Side-chain changes in a minibinder against a Shedu SduA protein

The target was a Shedu anti-phage system SduA domain-containing protein from Micromonosporaceae.

Target sequence: MEKNLWVFGGTQLADRLGPRRISRGIELDLTLLRPDGTVHVVELKRAAVPLLTHQRGRWVPTNEVHRAVAQAMNYLVVLDEDRTRLAEQGIDVRRASAAVIIGHPQFEEEASENEVDAALRVYNSHLSRVEVVTYKQVVNRADRVLRLVE

Starting binder sequence: QDEEEELRAQFYSFLEAALIFAIAMANADDDDDELKDFADEVAEYYEEAEEMSASEIKKVRSKLAKTYGKLLKEVFEELEKKRERFESKLSR

Predicted complex (target, then binder):
């Protein structure tokens, strides 16, 4: 699986190759430079990663989800530590955000899609600048955006 | 004018969603050249969007929306086939 794609808006860094152009020592699956100069990082995990486990009558995220979020937070820390250098290149990471794309409800044998959505909504409500998004939600958001432009 | 700024902002939002979709689905569905080609095309427009006229934005958005809709349908159908195959194995 290749994780080397890059995207930049406005003033282009010279190529769309080199997933490592913004951070050192960490390869990012996708880094977007939005037109307001802010950065959005997208980390891709596998669709079959288990999302929920049942604890004391409640659906909660798995350790895999927690670790993916922690990794995304570390990416944001690394970007912030490099902010002076990046600012000299016109890249503003002070309000960088990250999305972790992980899992799909169809691979959850016990939890329903509604239970997945509810558990992740609660989890995300306690995060700042990081959001957990399932592959199903990526498709649903894509469909919603498409309908808005029709 | 303000209407053009709103159109361009909406275009960037559309391009971002399309790109995330294409890259995520290409990652999940290994070696899908059509998704990768679409991602490359979207990325090129993302870089050009600042210099595009309102007329060009509307034209490109309409073109990309057709490809996007086709790819969404194909992704959904492929996921359905994989699920059916897995369920068939379980029933044996």

All structures and changes in binding were computed predictions, not laboratory measurements.

1. Modelling placed Y68R+R83L far below the parent sequence, here the starting design. The binder's Y68, in helix 3, had rested against target A142 and L146 and hydrogen-bonded to the A142 backbone; arginine made no lasting contact there. Binder L83 gained target A47 and Y135, but the binder moved and its M25 lost Y135. Removing an aromatic ring from a nonpolar patch was a plausible cost, although the changes were not tested separately.

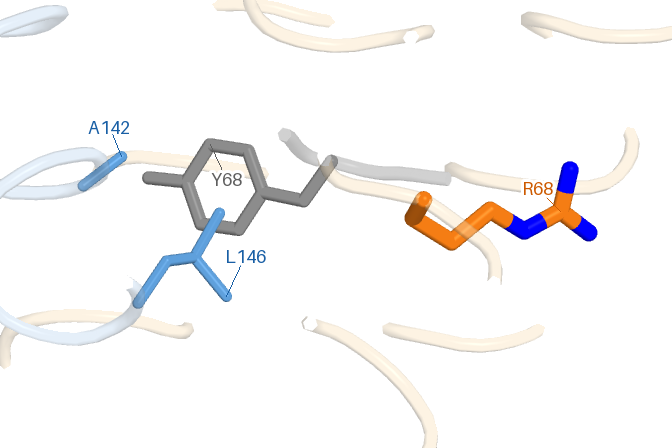
Y68R near target A142 and L146, with the old side chain in gray, the new one in orange and target residues in blue. In every panel, a dashed line is a polar contact in that particular model; the text follows the consensus of the predictions, so the two can differ.

2. Carrying D30R+L79F, the binder was predicted to attach less firmly. Its loop position 30 had no stable partner on the target with either charge. In helix 3, L79 had grazed target H104 and Q106, whereas F79 lay against V139. The binder shifted, separating its A24 and M25 from target Y135 and its R61 from target V149. Those losses may have outweighed the new contact.

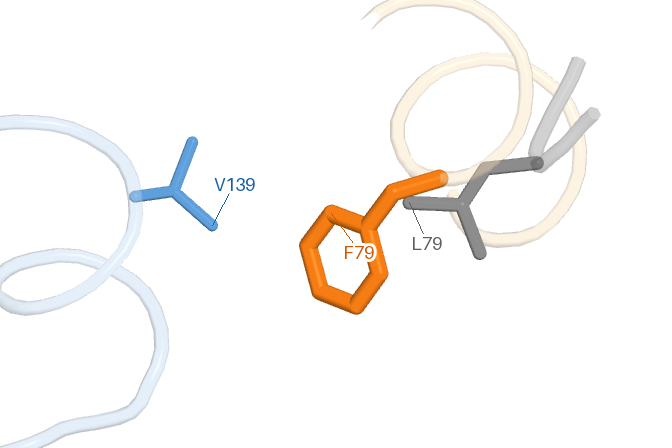
L79F near target V139, with the old binder laid onto the new pose.

3. The A24R+E47L variant's affinity was estimated to be far lower than that of the parent sequence. In binder helix 1, R24 kept alanine's contact with target Y135, hydrogen-bonded to it and reached L44. In helix 2, L47 met target K3 and V7, where glutamate had only brushed R16. The binder moved, gaining contacts elsewhere while its M25 lost target Y135. These mostly added contacts did not explain so large a drop.

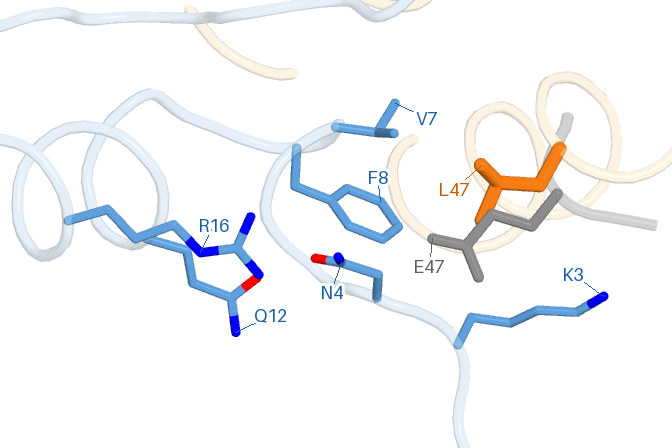
E47L with target K3, V7, R16 and their neighbours.

4. M25S was ranked about level with the parent sequence in the prediction. The methionine, in binder helix 1, had lain against target Y135 and V139. The short, polar serine held neither, and the binder shifted. Methionine's packing therefore seemed dispensable in this setting, and the starting design remained the parent sequence.

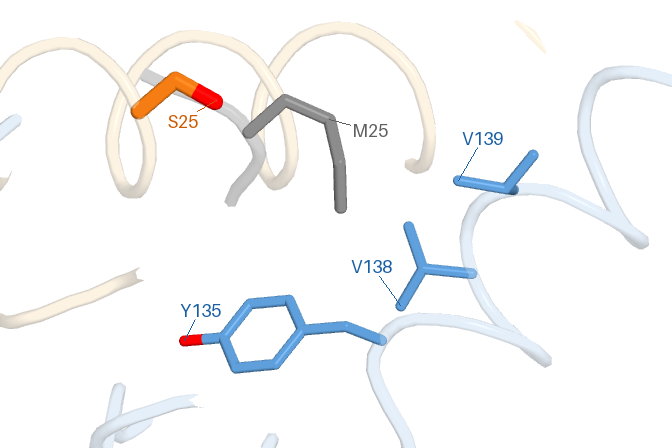
M25S beside target Y135, V138 and V139.

5. With R83K, the binder was expected to attach more firmly, and this variant became the parent sequence. The arginine in helix 3 had only skimmed target Q106, and lysine, which kept the positive charge, found no consistent partner. The binder settled differently, bringing its M25 against target V138. The benefit may thus have been indirect, since contacts at the changed position did not account for it.

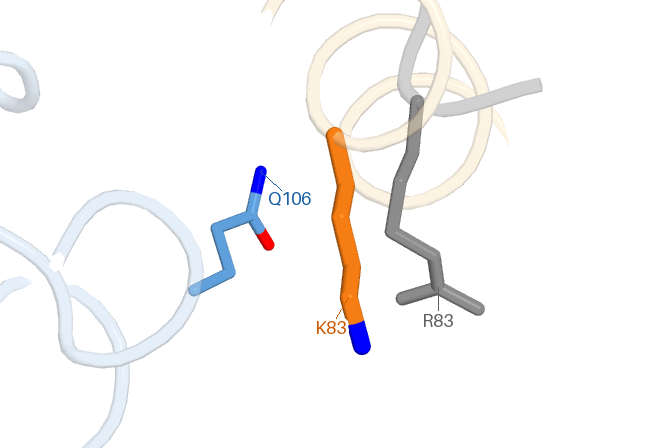
R83K near target Q106.

6. Estimated affinity for Y12K+L19N+Y68F was far below that of the parent sequence. In binder helix 1, Y12 had covered target P35, and L19 had met target F8 and L30; in helix 3, Y68 had rested on target A142 and L146. The variant could not be placed reliably, so its contacts were unknown. Putting charged or polar groups against nonpolar partners could have hurt, but so could removing the Y68 hydroxyl.

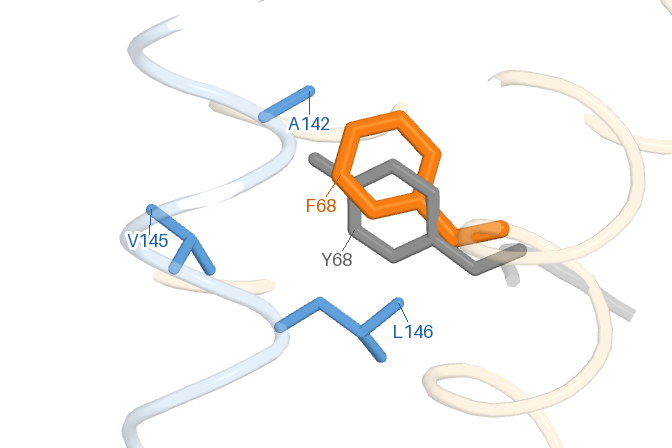
Y68F near target A142, V145 and L146, with the variant laid onto the earlier design's pose.

7. Modelling put N27Y+L72I+L79F above the parent sequence, and all three changes were carried forward. In binder helix 1, Y27 gave up asparagine's hydrogen bond to target Y135 but kept L44 and added K45. In helix 3, I72 retained target A142 and D143 and added L146, while F79 turned a glancing approach into packing against target H104, Q106 and Y135. Broader packing probably helped, though no single change could be credited. L79F had also appeared in the poorer variant 2, with different companions and a different contact.

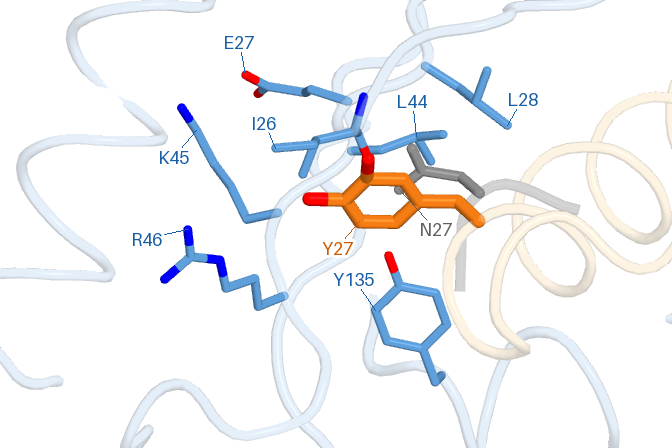
N27Y with target L44, K45, R46, Y135 and nearby residues.

8. Carrying G69A+F76R, the binder was predicted to hold the target more firmly, and both helix 3 changes joined the parent sequence. Binder position 69 only grazed target L146 before and after. R76 preserved phenylalanine's contact with target V139 while adding a hydrogen bond to N140 and a salt bridge to D143. Elsewhere, binder Y46 gained target G9, and binder L19 and I23 lost target L30. Arginine's nonpolar stem and charged tip plausibly suited this mixed surface, although alanine may also have steadied the helix.

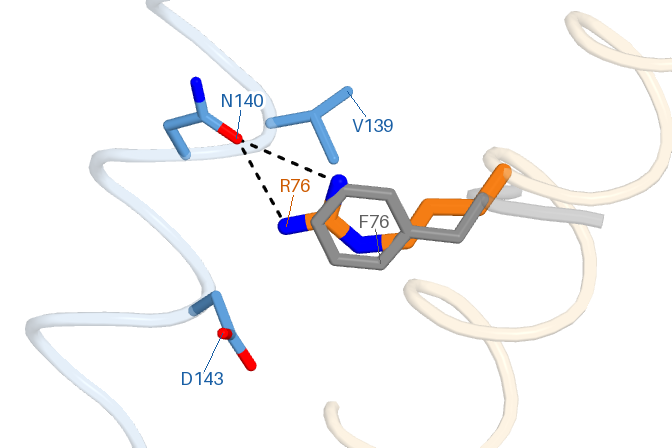
F76R beside target V139, N140 and D143.

9. The L19V+F21L variant's affinity was estimated to be lower than that of the parent sequence. Both helix 1 positions kept their partners: V19 still met target F8, and L21 retained target V138 and A142 while adding V139. However, binder M25 lost target V138 and V139. Since M25S had been tolerated earlier, that loss was an uncertain explanation; the smaller side chains may instead have filled the interface less well.

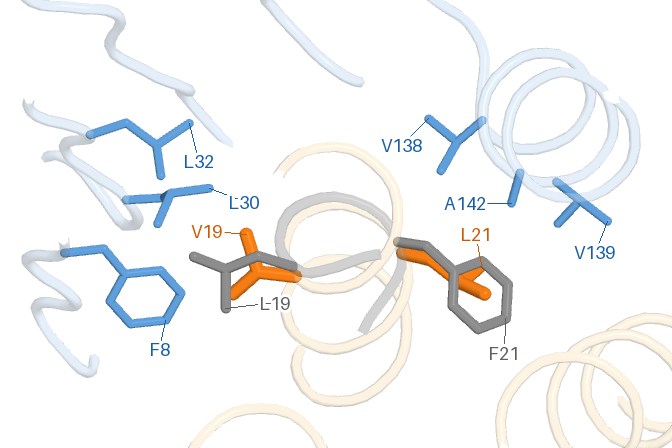
F21L and L19V with target F8, L30, L32, V138, V139 and A142.

10. The prediction placed I20V+E47K+A69H about level with the parent sequence, which was retained. Shortening binder I20 exchanged packing against target V42 for marginal contact with L30, V42 and I101. Binder position 47 traded target G10 for V7 and F8, binder H69 settled against target L146, and binder L19 regained target L30. Gains and losses may have cancelled, or each may have mattered little.

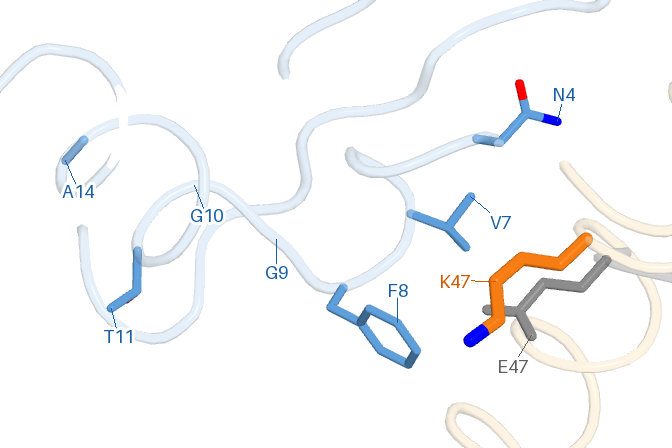
E47K with target V7, F8, G10 and their neighbours.

11. With A69L, the binder was expected to attach about as firmly as before, and the change was not kept. Leucine reached from helix 3 to rest against target L146, which alanine had scarcely met, and binder I23 recovered target L30. Extra nonpolar contact at this spot apparently offered little.

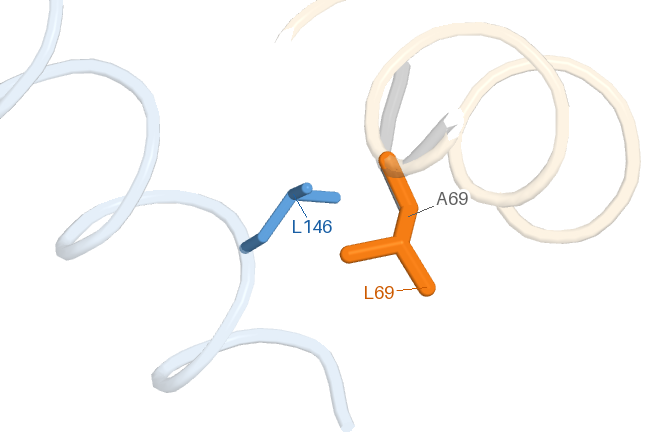
A69L beside target L146.

12. Estimated affinity for A17T was close to that of the parent sequence, which stayed unchanged. In binder helix 1, threonine kept alanine's contact with target V145 and added A142, while binder Y46 gained target F8. There seemed to be room for a slightly larger, branched side chain, but no clear reward for it.

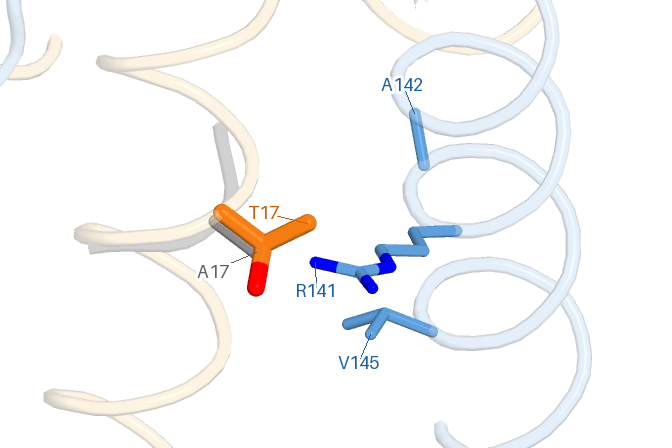
A17T near target R141, A142 and V145.

13. Modelling ranked E16V+L19A+F86V below the parent sequence. Binder E16, in helix 1, had lain against target L32 and formed a salt bridge with R34; valine lost the bridge and only brushed L32 and P35. Binder A19 no longer held target F8, and V86 in helix 3 hardly reached target F107, the former partner of F86. The binder also shifted, rearranging the contacts of its I20, I23 and Y46. The lost charge pair and the reduced packing were both plausible causes.

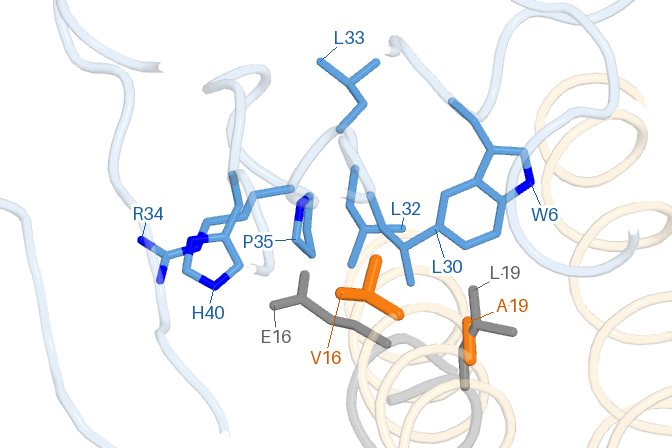
E16V and L19A with target L32, R34, P35 and surrounding residues.

14. Carrying A17G, the binder was predicted to attach with about equal firmness, and alanine was retained. Glycine removed the methyl group that had touched target V145 and supplied no replacement. Together with A17T, this suggested that binder position 17 accepted several small residues and contributed little through that contact.

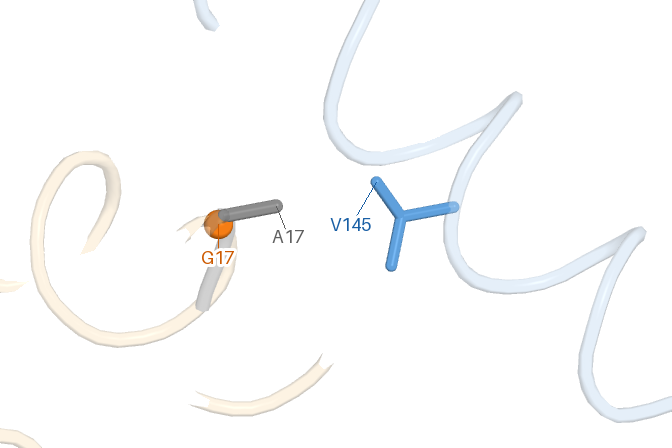
A17G beside target V145.

15. The I20L+A65F+K83L variant's affinity was estimated to be lower than that of the parent sequence. Binder L20 kept target V42, and F65 in helix 3 pressed against target L146 and V149, which alanine had only skimmed. Binder L83 lost the contact with target Q106 that lysine had by then acquired. As the binder shifted, its F14 left target V145 and V149 and its L19 left target F8, despite gains elsewhere. The bulky F65 may have displaced F14, but that change was not tested alone.

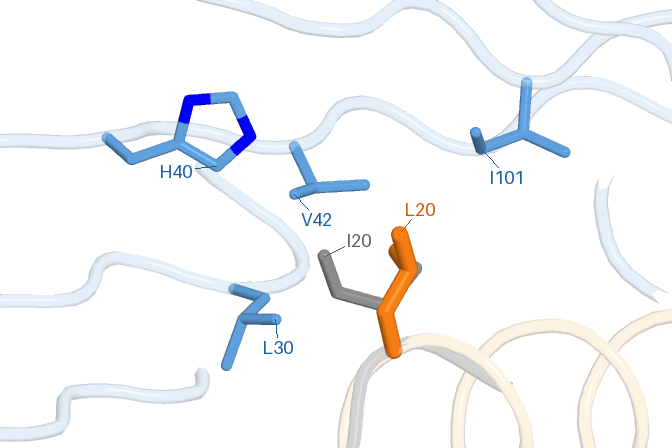
I20L among target L30, H40, V42 and I101.

The best design overall was variant 8, carrying N27Y+G69A+L72I+F76R+L79F+R83K relative to the start. It was predicted to bind far better than the starting design, and its interface was modelled with confidence.

Final binder sequence: QDEEEELRAQFYSFLEAALIFAIAMAYADDDDDELKDFADEVAEYYEEAEEMSASEIKKVRSKLAKTYAKLIKEVREEFEKKKERFESKLSR

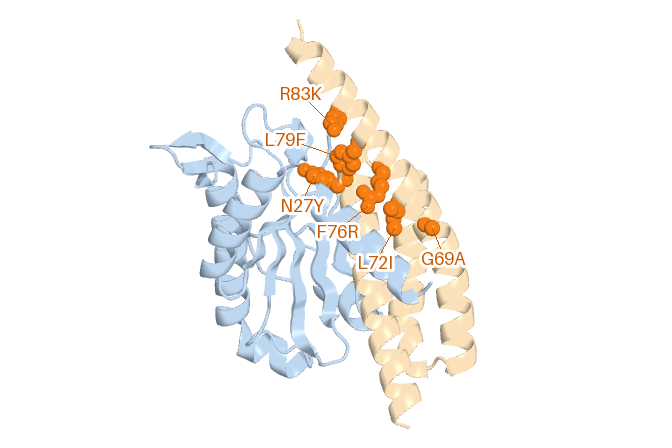
The final complex, with the target in pale blue, the binder in pale orange and side chains that differ from the start as orange spheres.

The predictions favored a largely nonpolar face on binder helix 1: F14 against target V145 and V149, L19 against target F8, I20 against target V42, and F21 against target V138 and A142. Alongside these, the binder's acidic E16 paired with target R34, and its aromatic Y27 lay along target L44, K45 and R46. Helix 2 contributed Y46, hydrogen-bonded to the backbone of target L33.

On binder helix 3, the favored arrangement had aromatic rings at position 68 for target A142 and L146, at 79 for target H104, Q106 and Y135, and at 86 for target F107. It also had isoleucine at 72 against target A142 and arginine at 76 facing target N140 and D143. Lysine in place of arginine at binder position 83 was the only gain shown by a lone change; the other preferences were inferred from combinations and modelled contacts.

The predictions disfavored combinations that replaced binder Y68, shortened L19 or made it polar, removed the E16 salt bridge, or put bulky residues at binder positions 24 or 65. They were largely indifferent to the single changes tried at binder positions 17, 25 and 69. Added contact alone was a poor guide to predicted affinity, especially when the binder shifted and gave up packing elsewhere.